Engineer: The site on this MoaD/ThiS family protein from Myxococcia mixes exposed hydrophobic side chains with charges of both signs and a flexible-looking tail. How does a nanobody cover the greasy parts while satisfying the polar ones?

The target is: MKIKVRLFGAFRNYGNGSLLEVELDPGATVAALREALRVHVKEPRLLSDSAFADETAVLIDAQVLRDGTTVAVLPPVCGG

The starting nanobody, numbered sequentially rather than by an antibody scheme, is: EVQLVESGGGLVQAGGSLRLSCVASGITVRESRLAWYRQPPGNERDWVATIAFALIRYADSVKGRFTVSRDNAKNTLYLQMNSLEPEDTATYYCWDDEYDIWGQGTLVTVSS

Backbone model:
Amino acid sequence: MKIKVRLFGAFRNYGNGSLLEVELDPGATVAALREALRVHVKEPRLLSDSAFADETAVLIDAQVLRDGTTVAVLPPVCGG
Amino acid sequence: EVQLVESGGGLVQAGGSLRLSCVASGITVRESRLAWYRQPPGNERDWVATIAFALIRYADSVKGRFTVSRDNAKNTLYLQMNSLEPEDTATYYCWDDEYDIWGQGTLVTVSS
Repeated sequence: MKIKVRLFGAFRNYGNGSLLEVELDPGATVAALREALRVHVKEPRLLSDSAFADETAVLIDAQVLRDGTTVAVLPPVCGG
Repeated sequence: EVQLVESGGGLVQAGGSLRLSCVASGITVRESRLAWYRQPPGNERDWVATIAFALIRYADSVKGRFTVSRDNAKNTLYLQMNSLEPEDTATYYCWDDEYDIWGQGTLVTVSS
């Protein structure tokens, strides 16, 4: 299963530009994606605190991901 | 080339409403992290609101009065400003996170 990840803020240069493709087991959750991103993103505390969103919702860690979906990884913002 | 162009600013009385636009080129608003900032006369630039995919956040000073939205077909970001106060007087800027690019700004003046 492949997930397209858009990288923002402090994460923006850890992919091929601001985009990263992550391979996960079928039925993987947002929690699994967050953990898999630790290999690519050298900001473990910031990643732990980051929000995940797609076009329709802010995602919770228990949500199951769909193959080929695009997910934004959004580091915390404190005023801007 | 990435460009952001703000428009819709003007003079409005306190309690009034105004809608700002930010037309983007070189990026896709649908898949971007975009923000509104404002710079009051003689002051620093302040964060107003951010939109990224389904996540939208507002500064406390504008919550309940301002609404961010976008029109993906027109590749445009909007800021709907209601219940305007003189303290909202500022130049409003659109910002793109991916490229760290700012628009030229649009001036909003709120008179009492």

Analyst: We can judge that by comparing each design with the best so far, the reference. Every structure and binding effect here is computed, not observed.

Engineer: In CDR1, the binder's R30 lies against target E55 and forms a salt bridge with it. What is the expected outcome of R30->K?

Analyst: Likely comparable to the reference, which stays. Lysine only grazes E55, so that salt bridge appears to matter little.

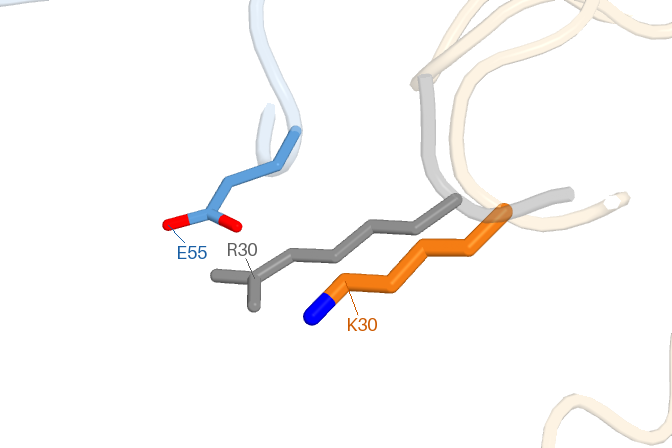
R30->K beside target E55, with the old side chain gray, the new one orange and target residues blue. Each close-up shows one of several predicted models, with close polar atoms joined by dashes; a bond that most other predictions lack is treated as absent in the text.

Engineer: In CDR2, F53 sits among target R6, F8, A53, D54, E55, T70 and A72, while L55 touches target V58 and L74. Does F53->R + L55->P strengthen or weaken the complex?

Analyst: It is predicted to weaken it greatly, and no reliable binding arrangement emerges. A charge replacing the ring or a proline constraining the loop could each be responsible.

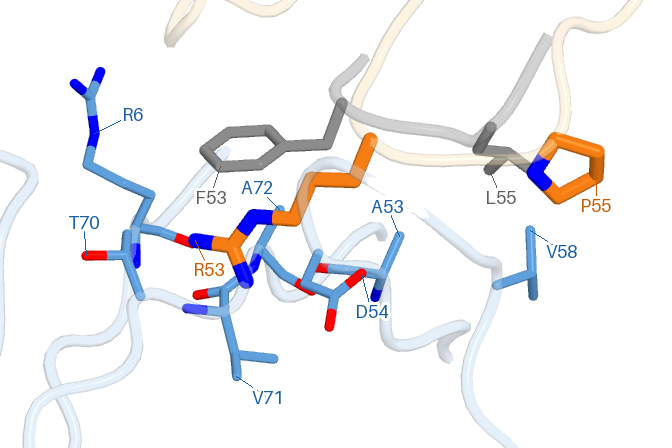
F53->R + L55->P laid onto the reference pose, near target R6, A53, D54, V58, T70 and A72.

Engineer: The binder's A54, also in CDR2, makes a backbone-to-backbone hydrogen bond with target D54 and contacts target T56 and A57. Which way does binding move with A54->G?

Analyst: No real change is predicted, so we keep alanine. Glycine gives up the T56 and A57 contacts but retains the hydrogen bond, suggesting that the methyl group is dispensable.

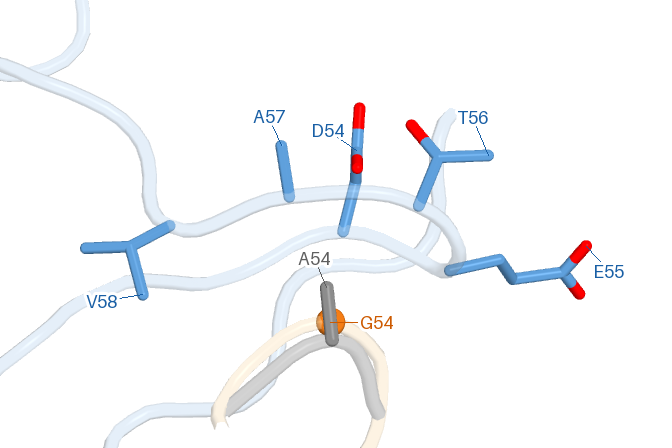
A54->G beside target residues D54 through V58.

Engineer: E98 in CDR3 forms a salt bridge with target R6 and a hydrogen bond with target S18, and F53 occupies the patch around target F8 and A72. Does F53->N + E98->H make a weaker binder?

Analyst: Yes, far weaker by prediction, with no dependable model of the complex. Losing the ring's broad contact is a plausible cause, but this pair cannot separate the two edits.

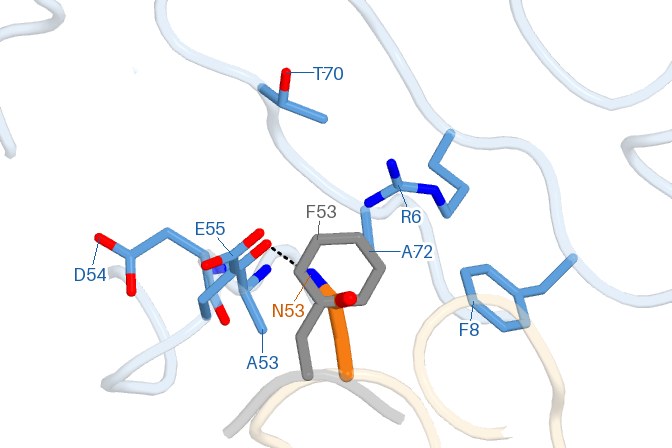
F53->N among target R6, F8, A53, D54, E55, T70 and A72.

Engineer: In CDR1, E31 has a salt bridge and a backbone hydrogen bond to target R6, but sits near the like charge of target E55. E98 also pairs with R6. Is it true that E31->Y + E98->S would impair recognition?

Analyst: Not true: predicted recognition improves, and this becomes the reference. Y31 rests against R6, and S98 only brushes target F8 and R12. Both salt bridges to R6 are gone. Ring packing and relief of repulsion from E55 may compensate, though neither edit can take the credit alone.

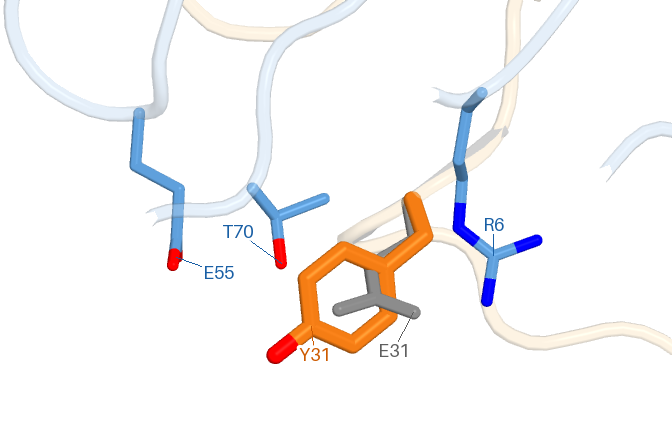
E31->Y near target R6, E55 and T70.

Engineer: Y31 now leans on target R6. D97 in CDR3 touches target F8, hydrogen-bonds to the backbone of target G9, and holds target R12 by a salt bridge and a backbone hydrogen bond. What should we expect from Y31->Q + D97->E?

Analyst: Binding is likely impaired relative to the reference. Q31 makes a backbone hydrogen bond to R6 without the ring's packing, and E97 keeps only the G9 bond. The longer acid may fit this loop poorly, but either edit could account for the loss.

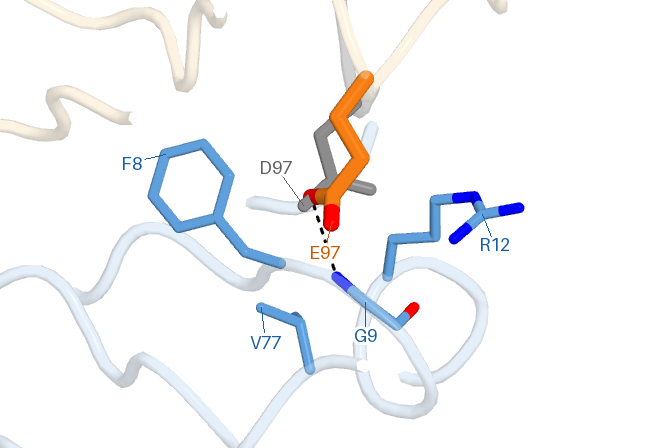
D97->E near target F8, G9, R12 and V77.

Engineer: In the reference, R33 of CDR1 contacts target F8 and hydrogen-bonds to the backbone of target P75. Does R33->I strengthen the complex or weaken it?

Analyst: The prediction is a much weaker complex, with no trustworthy placement of the binder. Isoleucine branches right beside the backbone and may not fit here, but there are no contacts to confirm that.

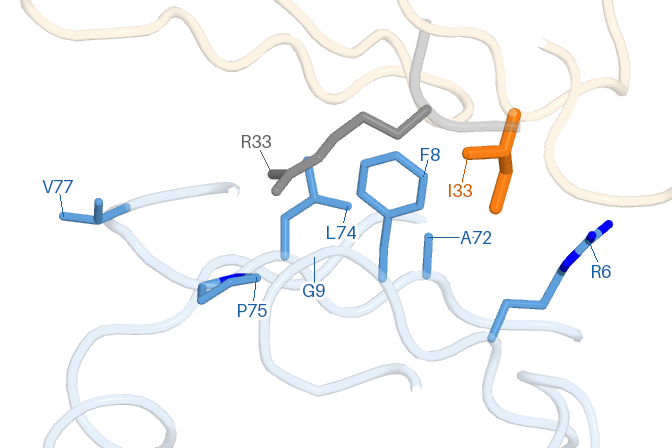
R33->I with target R6, F8, G9, A72, L74, P75 and V77.

Engineer: Take the same arginine, with its contacts to target F8 and P75. In which direction does R33->L move binding?

Analyst: Upward: predicted binding improves, and L33 is carried forward. Leucine gives up the P75 hydrogen bond and nestles against target F8 and L74. A hydrophobic side chain seems to suit that surface, but only in the right shape, since isoleucine has the same composition. Branching one carbon farther out may be what lets leucine fit.

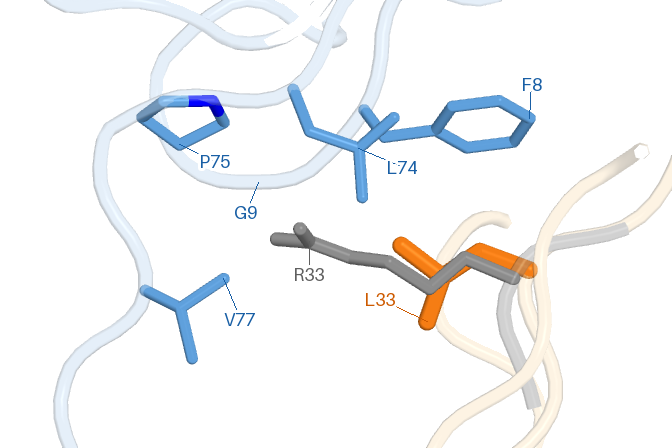
R33->L with target F8, G9, L74, P75 and V77.

Engineer: The binder's S98 makes only glancing contact with target R6, F8, R12 and S18. Does S98->E, restoring the starting residue, make a weaker binder?

Analyst: Yes, it is predicted to be weaker, so serine stays. Glutamate regains the R6 salt bridge and S18 hydrogen bond, but binder D97 loses contact with target F8, and binder F53 with target A53. The new bonds may not repay the cost of stripping water from the charge and disturbing nearby packing.

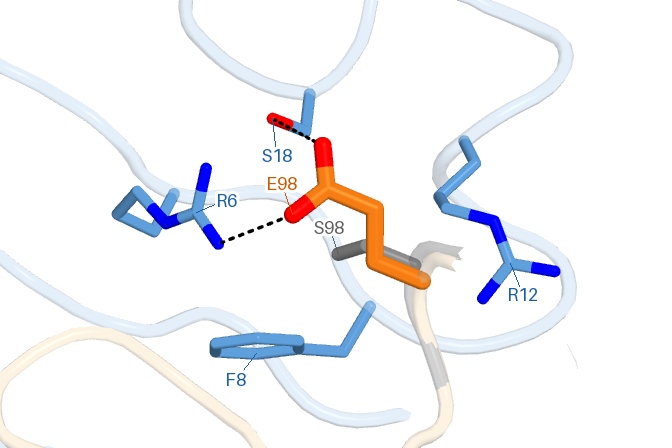
S98->E near target R6, F8, R12 and S18.

Engineer: The binder's F53 still reaches from target R6 and F8 across to D54, E55, T70 and A72. Would F53->W impair recognition?

Analyst: It would, according to the prediction. Tryptophan keeps much of the patch and adds target V71, but loses target F8 and A53. Binder R30 also stops packing against target E55, and Y31 loses the backbone hydrogen bond to target R6 that it has in this reference. The larger ring probably sits differently and unsettles CDR1.

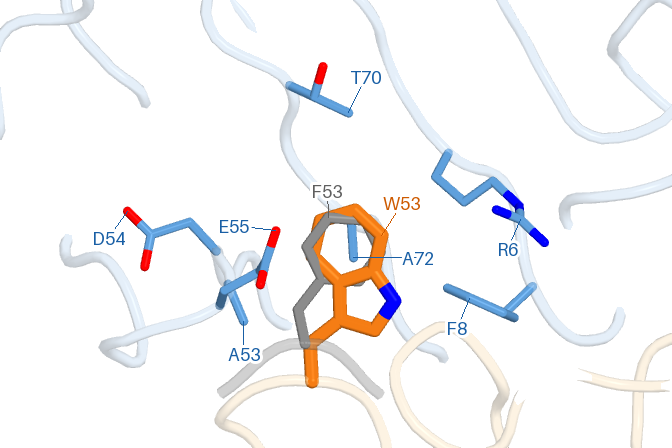
F53->W among target R6, F8, A53, D54, E55, T70 and A72.

Engineer: What is the expected outcome of F53->L, which puts a smaller, non-aromatic side chain in that same patch?

Analyst: Binding is likely to be severely impaired. Leucine touches only target D54, E55 and A72, and the same CDR1 contacts disappear. It seems too small to span the site to target R6, F8 and T70, so being hydrophobic is not enough.

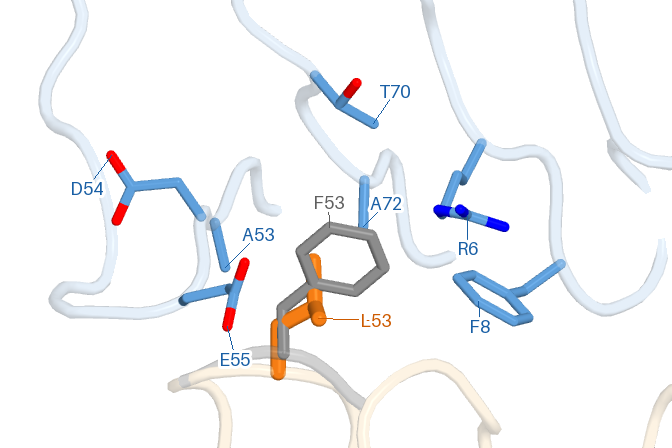
F53->L among target R6, F8, A53, D54, E55, T70 and A72.

Engineer: The binder's D97 retains its contact with target F8, its hydrogen bond to G9 and its salt bridge with R12. Does D97->R strengthen or weaken the complex?

Analyst: It weakens it drastically in the prediction, leaving no convincing bound pose. Arginine would put a bulky positive group beside target R12 and could not accept a hydrogen bond from the G9 backbone, which likely explains the result.

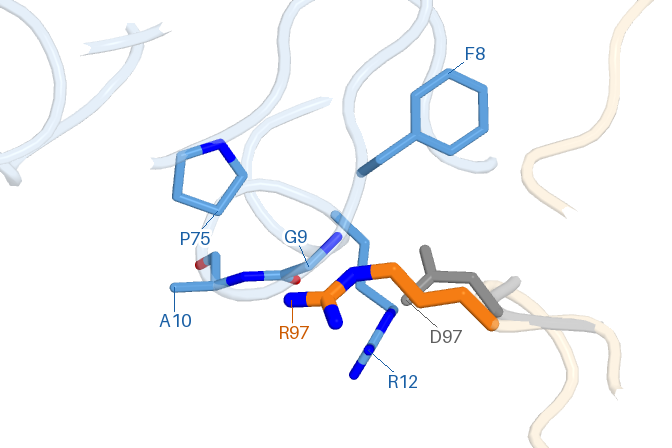
D97->R laid onto the reference pose, near target F8, G9, A10, R12 and P75.

Engineer: Which way does binding go with F53->N alone, replacing the ring that lies between target R6, F8 and A72?

Analyst: Sharply downward, as modelled, and the binder finds no well-defined position. A small polar amide presumably cannot cover this patch. This edit could have been enough to undermine the earlier pairing with E98->H, whose own effect remains unknown.

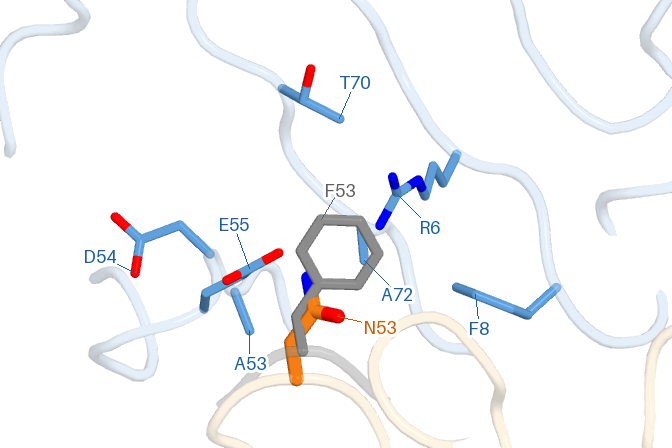
F53->N within the site formed by target R6, F8, A53, D54, E55, T70 and A72.

Engineer: In the current reference, the binder's Y31 is held only by its backbone hydrogen bond to target R6. Does Y31->W make a weaker binder?

Analyst: No, a stronger one is predicted, and it becomes the reference. Tryptophan keeps that bond and lies against target R6, E55 and T70. Its broad ring probably covers the nonpolar portions of these side chains better than tyrosine does, without the charge that glutamate placed near E55.

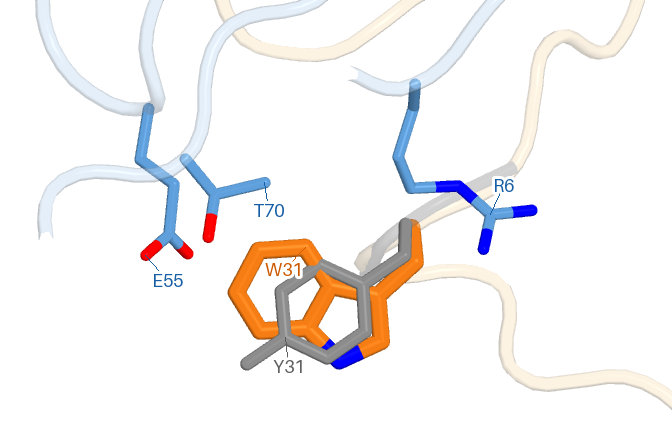
Y31->W near target R6, E55 and T70.

Engineer: With W31 in place, binder F53 contacts target R6, F8, D54, E55, T70 and A72. Is it true that F53->L would impair recognition in this setting?

Analyst: True, predicted recognition suffers heavily. Leucine again reaches only D54, E55 and A72, and binder R57 loses a hydrogen bond to the backbone of target P76. The larger ring at binder position 31 apparently cannot stand in for phenylalanine.

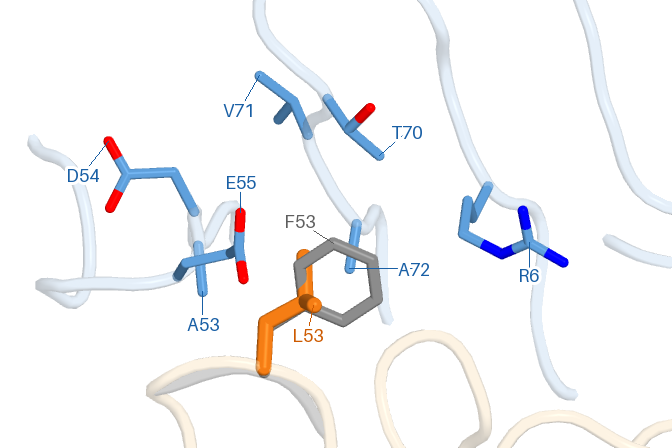
F53->L with target R6, A53, D54, E55, T70, V71 and A72.

Engineer: That R57, in CDR2, hydrogen-bonds to the backbone of both P75 and P76 in the target. What is the expected outcome of R57->G?

Analyst: Likely impaired relative to the reference, so arginine stays. Glycine makes no lasting contact. Binder L55 gains packing on target A51, A53 and L74, but L33 loses target C78, and framework Y37 loses its hydrogen bond to the backbone of target G79. Arginine may help hold the target's tail where these residues can reach it.

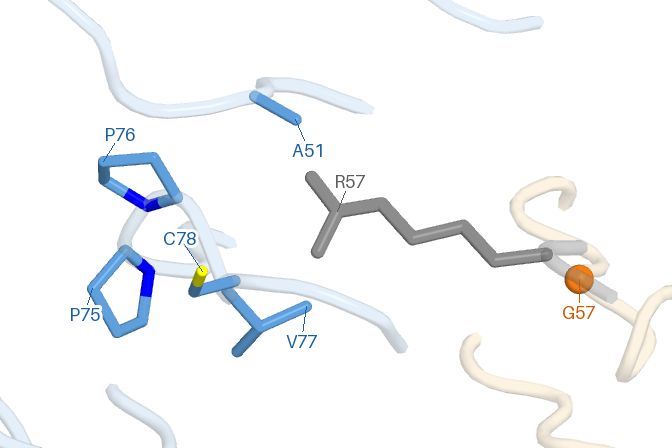
R57->G near target A51, P75, P76, V77 and C78.

Engineer: Which design is best overall?

Analyst: The one carrying E31->W + R33->L + E98->S relative to the start. It is predicted to bind far better than the starting nanobody, with a confidently modelled interface.

Its sequence is: EVQLVESGGGLVQAGGSLRLSCVASGITVRWSLLAWYRQPPGNERDWVATIAFALIRYADSVKGRFTVSRDNAKNTLYLQMNSLEPEDTATYYCWDDSYDIWGQGTLVTVSS

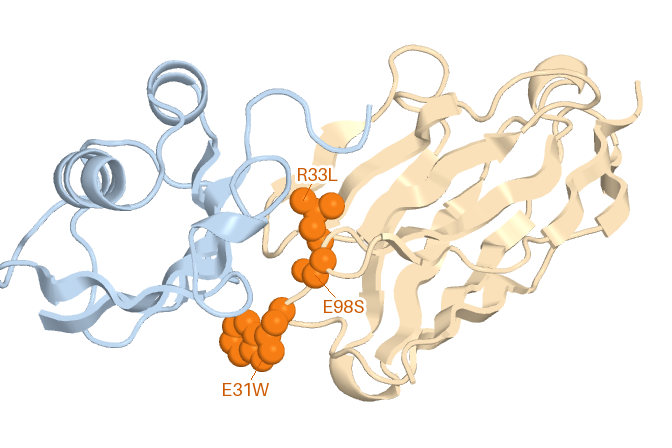
The whole final complex, with the target pale blue, the binder pale orange and the side chains that differ from the start as orange spheres.

Engineer: What does this target want from a binder?

Analyst: The predictions favor closely fitted nonpolar side chains on and around the target's strands. At binder position 53 that means phenylalanine, spanning target R6, F8, T70 and A72. Position 31 does best with tryptophan over target R6, E55 and T70, and position 33 with leucine against target F8 and L74.

Around these, they favor polar groups that meet the target's backbone: binder D97 at target G9 and R12, and binder R57 at target P75 and P76. Framework Y37 and W47 cover the target's terminal glycines, though no edit tests them. Binder positions 30 and 54 tolerate the conservative changes tried.

The predictions argue against shrinking, enlarging or polarizing the side chain at binder position 53, and against isoleucine at 33, a positive charge at 97 or glycine at 57. At 98 they prefer serine to glutamate, so a salt bridge to target R6 is not worth pursuing for its own sake.